# Designing an antibody Fv against Pseudomonas acyl carrier protein AcpXL

Target sequence: MSASVTEICIESEVIKLLSGYFSTIQRKISRHSRLVEDLNLDSVDVVEIIMIVDEAFNVELPSHEVEAWRSVVDIIHSVEAARGA

Starting heavy (HC) and light (LC) variable domains, each numbered sequentially: VH: EVQLQESGPSLVKPSQTLSLTCSVTGDSVTRRFRSWIRKFPGNKLEYMGYINPGGRTYYHPSLKSRISITRDTSKNQYYLQLNSVTTEDTATYYCASGLLSVWGAGTTVTVSS VL: DIVLTQSPATLSVTPGDSVSLSCRASQSVDSRLHWYQQKSHESPRLLIKYASTLMSGIPSRFSGSGSGTDFTLSINSVETEDFGMYFCQQVITPSRTFGGGTKLEIK

All structures and binding effects here are model predictions, and experiments might show something different.

## LC I92R

For LC I92R, the predicted call is improved binding relative to the starting design. Ile92, in CDR-L3, lies against target Glu60 but offers nothing to its carboxylate. Arginine keeps that contact and adds a salt bridge, which probably explains the gain. This candidate becomes the parent, the best design so far and the base for further mutations.

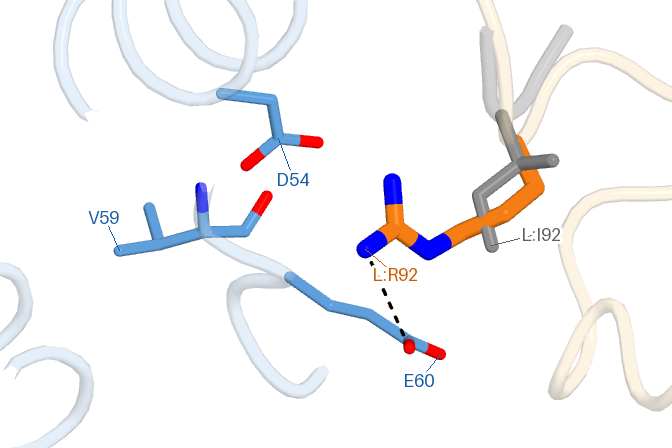
LC I92R near target Asp54, Val59 and Glu60, with the old side chain gray, the new one orange and target residues blue. Dashes in these pictures mark polar contacts in a single prediction; only those that persist from model to model count as bonds in the text.

## HC P53I

With HC P53I, the predicted outcome is a large loss of affinity. Pro53, in CDR-H2, rests against target Tyr21, whereas the isoleucine candidate cannot be placed reliably on the target. Proline's compact ring may both fit the tyrosine and hold the loop in shape. The parent stays.

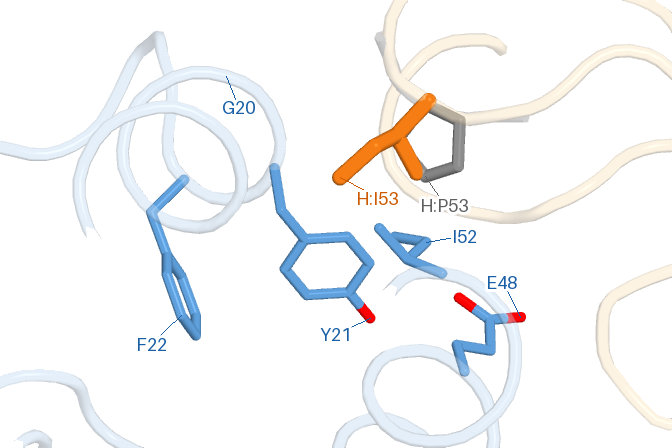
HC P53I laid onto the parent's pose, near target Gly20, Tyr21 and Phe22.

## HC R32Y/F33V

Introduce HC R32Y/F33V and you get a steep decline in predicted binding. In CDR-H1, Arg32 forms salt bridges with target Asp42 and Asp45 and touches Val44 and Glu48. HC Phe33 covers target Glu48, Met51 and Ile52, and makes a backbone hydrogen bond to Glu48. The candidate gives up both a charge and a broad nonpolar surface, and has no dependable binding geometry. Either change could be responsible, and neither is kept.

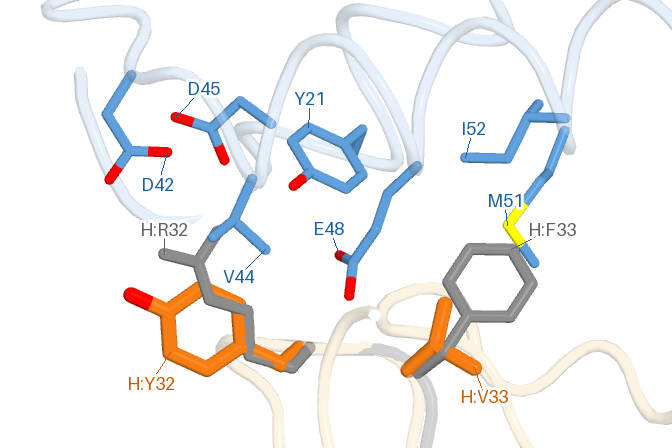
HC R32Y/F33V laid onto the parent's pose, near target Asp42, Asp45, Glu48, Met51 and Ile52.

## HC G54D and LC D30N

The modelled verdict on HC G54D with LC D30N is stronger binding. LC Asp30, in CDR-L1, holds a negative charge close to target Glu60. Neutral asparagine is similar in size and hydrogen-bonds to that glutamate instead. In CDR-H2, Asp54 settles against target Gly20, which the glycine only grazed.

LC Arg32 also gains a salt bridge to target Glu60, while LC Arg96 leaves target Met51. Relief of repulsion is a plausible explanation, although the two mutations cannot be separated. Both enter the new parent.

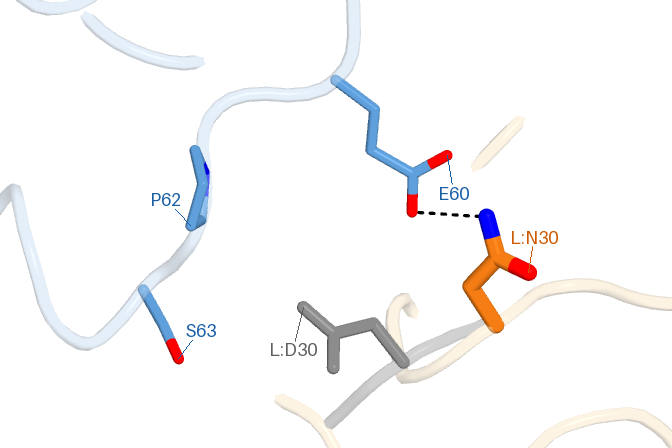
LC D30N near target Glu60, Pro62 and Ser63.

## HC F33A/N52F

HC F33A/N52F is predicted to lose much affinity. Ala33 keeps the backbone hydrogen bond to target Glu48 but loses the ring's packing. Phe52, replacing a CDR-H2 asparagine with no steady contact, reaches target Met51 and Ile52, and LC Arg96 returns to Met51. However, HC Tyr50 loses its hydrogen bond to target Glu55, and LC Asn30 no longer presses against target Glu60. A ring supplied from another loop apparently does not make up the difference, so the parent stands.

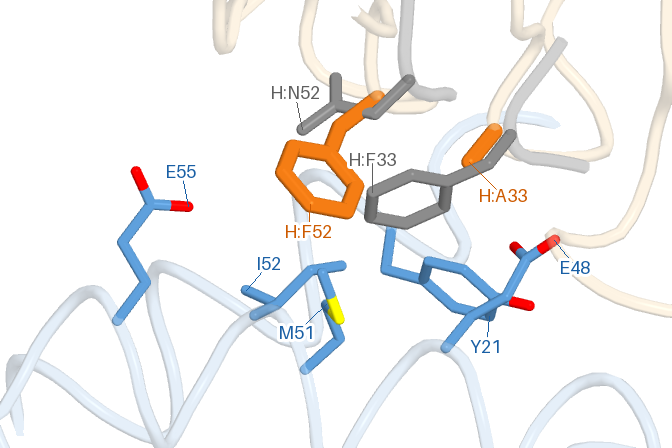
HC F33A/N52F near target Glu48, Met51, Ile52 and Glu55.

## HC F33A/S101T

Make HC F33A/S101T and expected binding falls sharply, with no reliable placement on the target. Ser101, in CDR-H3, has no lasting target contact, and threonine adds only a methyl group. Losing the HC Phe33 ring over target Met51 and Ile52 is therefore the likelier cause. The candidate is dropped.

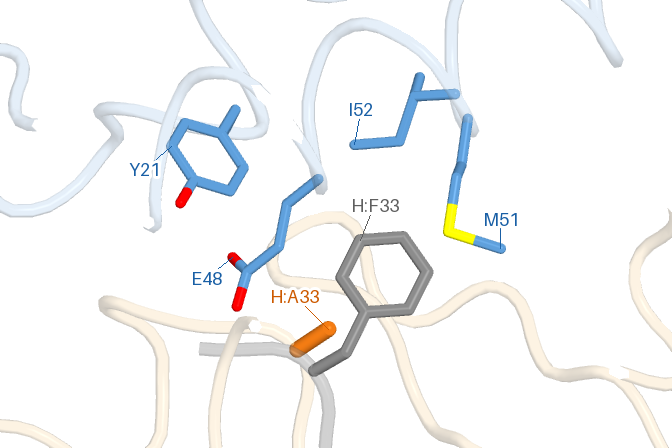
HC F33A near target Tyr21, Glu48, Met51 and Ile52.

## HC F33A and LC P94L

For HC F33A with LC P94L, the computed call is much weaker binding. LC Pro94 makes no steady contact in this parent, though replacing it could loosen CDR-L3. The model again finds no convincing complex. Three different partner mutations now accompany F33A with the same outcome, which points toward the missing ring. The parent is unchanged.

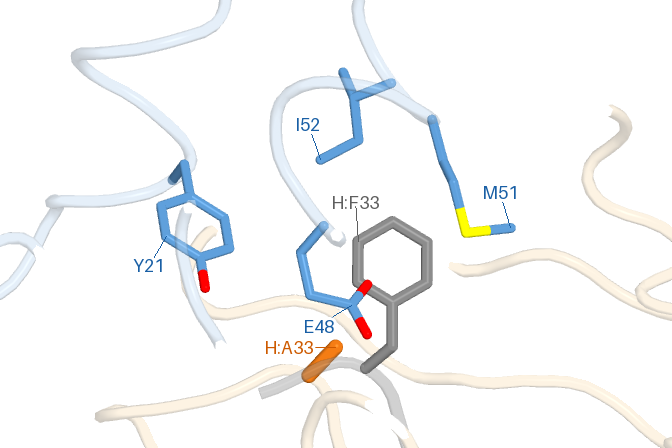
HC F33A beside target Glu48, Met51 and Ile52.

## HC Y50F/L99I

The prediction for HC Y50F/L99I is a major loss of affinity. Without the tyrosine hydroxyl, CDR-H2 position 50 cannot hydrogen-bond to target Glu55 and scarcely reaches it. In CDR-H3, Ile99 touches target Val47 just as leucine does. LC Arg92 and Arg96 gain packing against target Glu60 and Met51, respectively. The lost hydrogen bond is the visible cost, but isoleucine's different shape may also matter. Neither mutation goes forward.

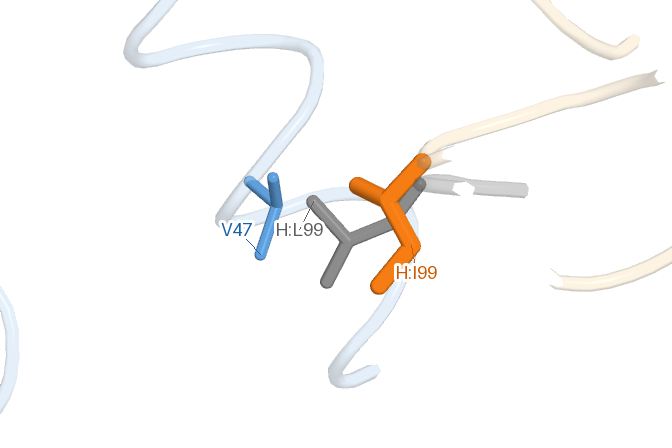
HC L99I beside target Val47.

## HC R31L and LC R92P

Combine HC R31L with LC R92P and predicted binding drops heavily, leaving no trustworthy pose. HC Arg31, in CDR-H1, pairs with target Asp42 and Asp45, while LC Arg92 pairs with target Glu60. Neither leucine nor proline can form a salt bridge, so the binder probably loses its hold on two acidic sites at once. The parent keeps both arginines.

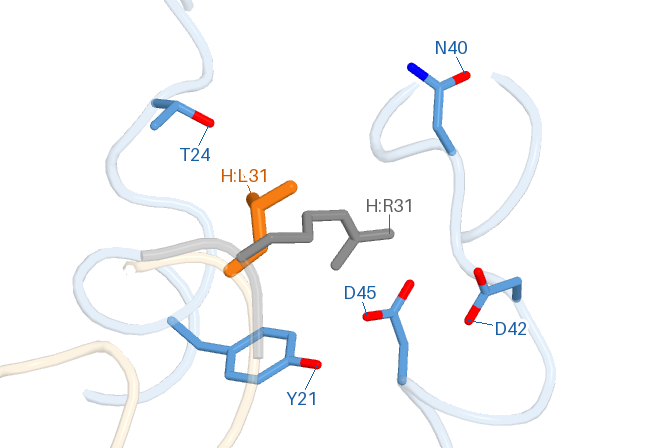
HC R31L laid onto the parent's pose, near target Asn40, Asp42 and Asp45.

## HC T57I and LC M55E

HC T57I with LC M55E earns a prediction of improved binding. These positions, in CDR-H2 and CDR-L2 respectively, make no steady target contact before or after mutation. Elsewhere, HC Tyr50 now lies against target Met51, and HC Leu99 extends its contacts to target Glu48 and Met51. LC Arg32 loses its salt bridge to target Glu60.

The loops may be settling differently, but the contacts do not show how either mutation helps. This candidate becomes the parent.

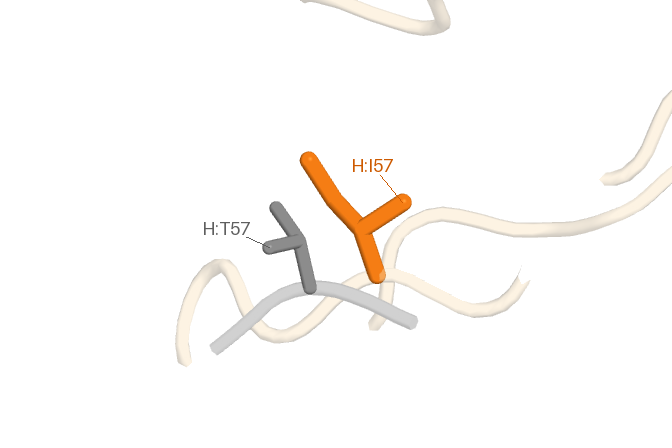
HC T57I, with no target residue close enough to draw.

## HC L99I and LC S31T

With HC L99I and LC S31T, the expected outcome is a large affinity loss. HC Leu99 now spans target Val47, Glu48 and Met51, whereas isoleucine reaches only Val47. LC position 31, in CDR-L1, has no steady contact as serine or threonine.

HC Tyr50, LC Arg32 and LC Tyr50 lose packing against target Met51, Glu60 and Ser63, respectively. Target Glu55 gains a contact with LC Pro94 and a salt bridge with LC Arg96, apparently too little to compensate. Both L99I candidates fare poorly, suggesting that branching next to the backbone suits this site less well. The parent stays.

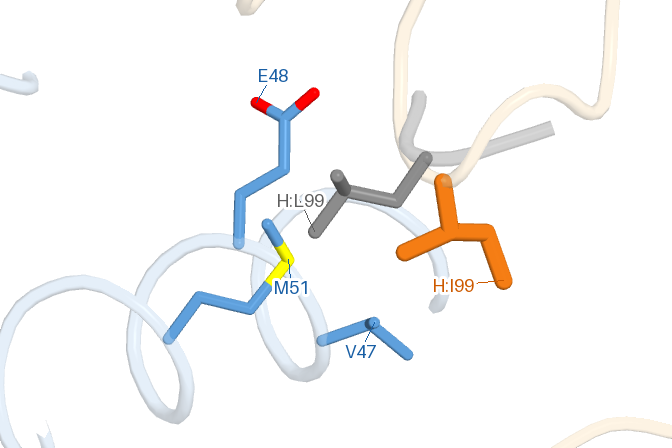
HC L99I near target Val47, Glu48 and Met51.

## LC Y50M/P94L

Introduce LC Y50M/P94L and modelled binding declines steeply. LC Tyr50, in CDR-L2, spreads across target Val47, Ile50 and Ser63, while methionine merely brushes Val47. LC Leu94 picks up target Glu55, but HC Tyr50 loses its packing on target Met51 and LC Arg32 its packing on target Glu60. A flexible chain seems a poor substitute for the flat ring, although P94L may share the blame. Both are discarded.

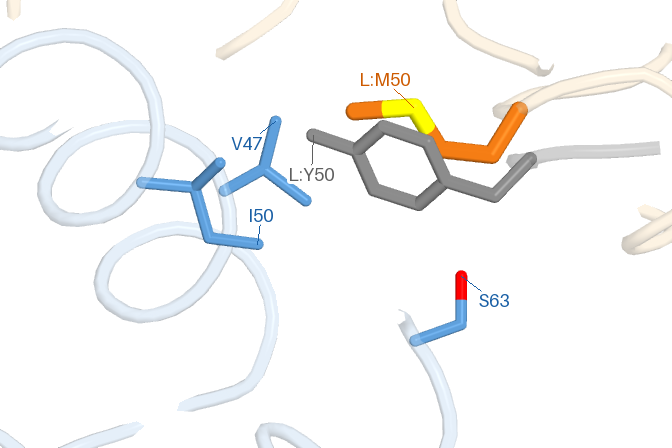
LC Y50M near target Val47, Ile50 and Ser63.

## HC R32W and LC R32F

The computed call for HC R32W with LC R32F is greatly weakened binding. HC Arg32 bridges target Asp42 and Asp45. LC Arg32, in CDR-L1, forms a salt bridge with target Asp54, lies along Glu60 and hydrogen-bonds to the Leu61 backbone. Aromatic rings offer bulk without the positive charge these sites appear to need, and no credible complex emerges. The parent is retained.

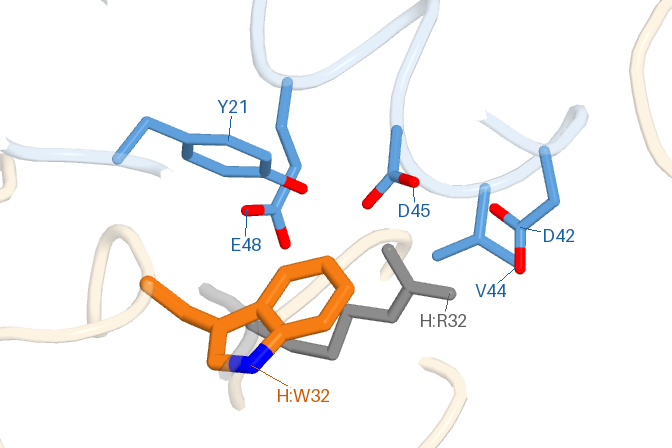
HC R32W near target Asp42, Val44, Asp45 and Glu48.

## HC N52F and LC P94L

HC N52F with LC P94L brings a large predicted loss of affinity. Neither position holds a steady contact before or after, yet the binder shifts on the target. Target Glu48 loses its packing with HC Arg32 and its hydrogen bonds with the backbone of HC Phe33 and Gly98. Added bulk or altered loop shape may be unseating the binder. This candidate is set aside.

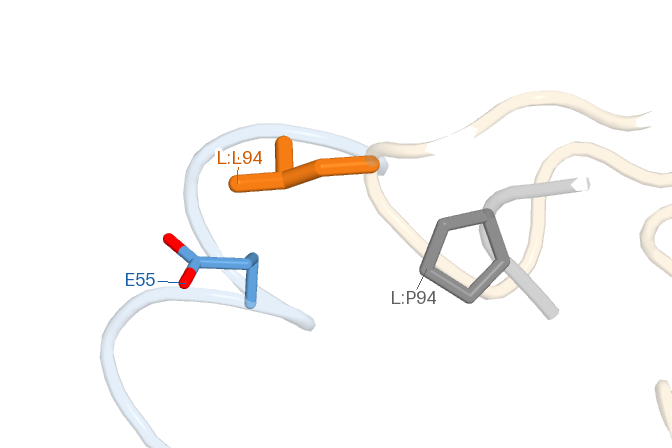
LC P94L near target Glu55.

## HC F33A/N52F on the updated parent

Apply HC F33A/N52F to the current parent and predicted binding again falls sharply. This time the model cannot settle on a pose, so there is no sign of HC Phe52 taking over target Met51 and Ile52 from HC Phe33. The mutations acquired since the earlier attempt do not rescue the pair, and the parent stands.

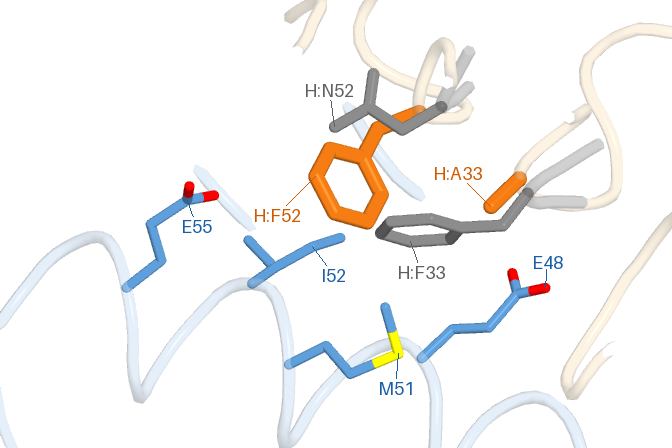
HC F33A/N52F near target Glu48, Met51, Ile52 and Glu55.

## The final design

The best design carries HC G54D/T57I and LC D30N/M55E/I92R. It is predicted to bind far better than the start, with moderate confidence in the modelled interface.

Final sequences: VH: EVQLQESGPSLVKPSQTLSLTCSVTGDSVTRRFRSWIRKFPGNKLEYMGYINPDGRIYYHPSLKSRISITRDTSKNQYYLQLNSVTTEDTATYYCASGLLSVWGAGTTVTVSS VL: DIVLTQSPATLSVTPGDSVSLSCRASQSVNSRLHWYQQKSHESPRLLIKYASTLESGIPSRFSGSGSGTDFTLSINSVETEDFGMYFCQQVRTPSRTFGGGTKLEIK

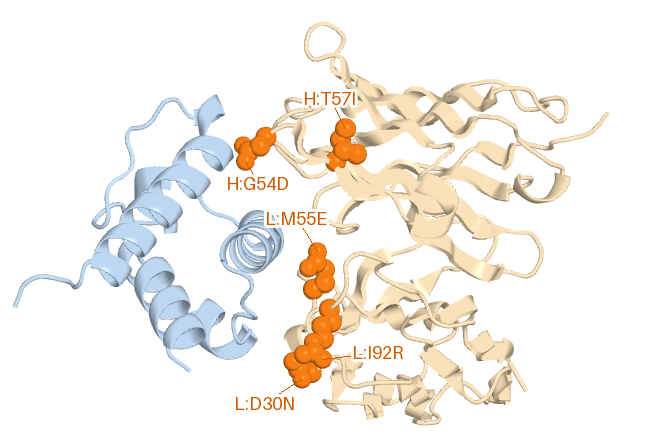
The final complex, with the target pale blue, the binder pale orange and side chains that differ from the start as orange spheres.

## What AcpXL wants from a binder

The predictions favor positive charge at two acidic sites. HC Arg31 and Arg32 serve the target's Asp42/Asp45 patch, while LC Arg32 and Arg92 pair with target Asp54 and Glu60, respectively. Beside Glu60, a neutral hydrogen-bond donor such as LC Asn30 appears preferable to an acid.

Between these sites, the predictions favor closely fitted nonpolar surfaces: HC Phe33 over target Met51 and Ile52, HC Leu99 across Val47, Glu48 and Met51, and LC Tyr50 over Val47, Ile50 and Ser63. HC Tyr50 and LC Arg96 also cover target Met51, HC Pro53 meets target Tyr21, and the backbone of HC Phe33 and Gly98 holds target Glu48.

The modelled results argue against removing the interface arginines, shrinking HC Phe33, or replacing HC Pro53 or Leu99 with isoleucine. They also discourage replacing either chain's Tyr50 or adding bulk at HC 52 and LC 94. Except for HC P53I, these warnings come from paired mutations, so each residue's share remains an inference.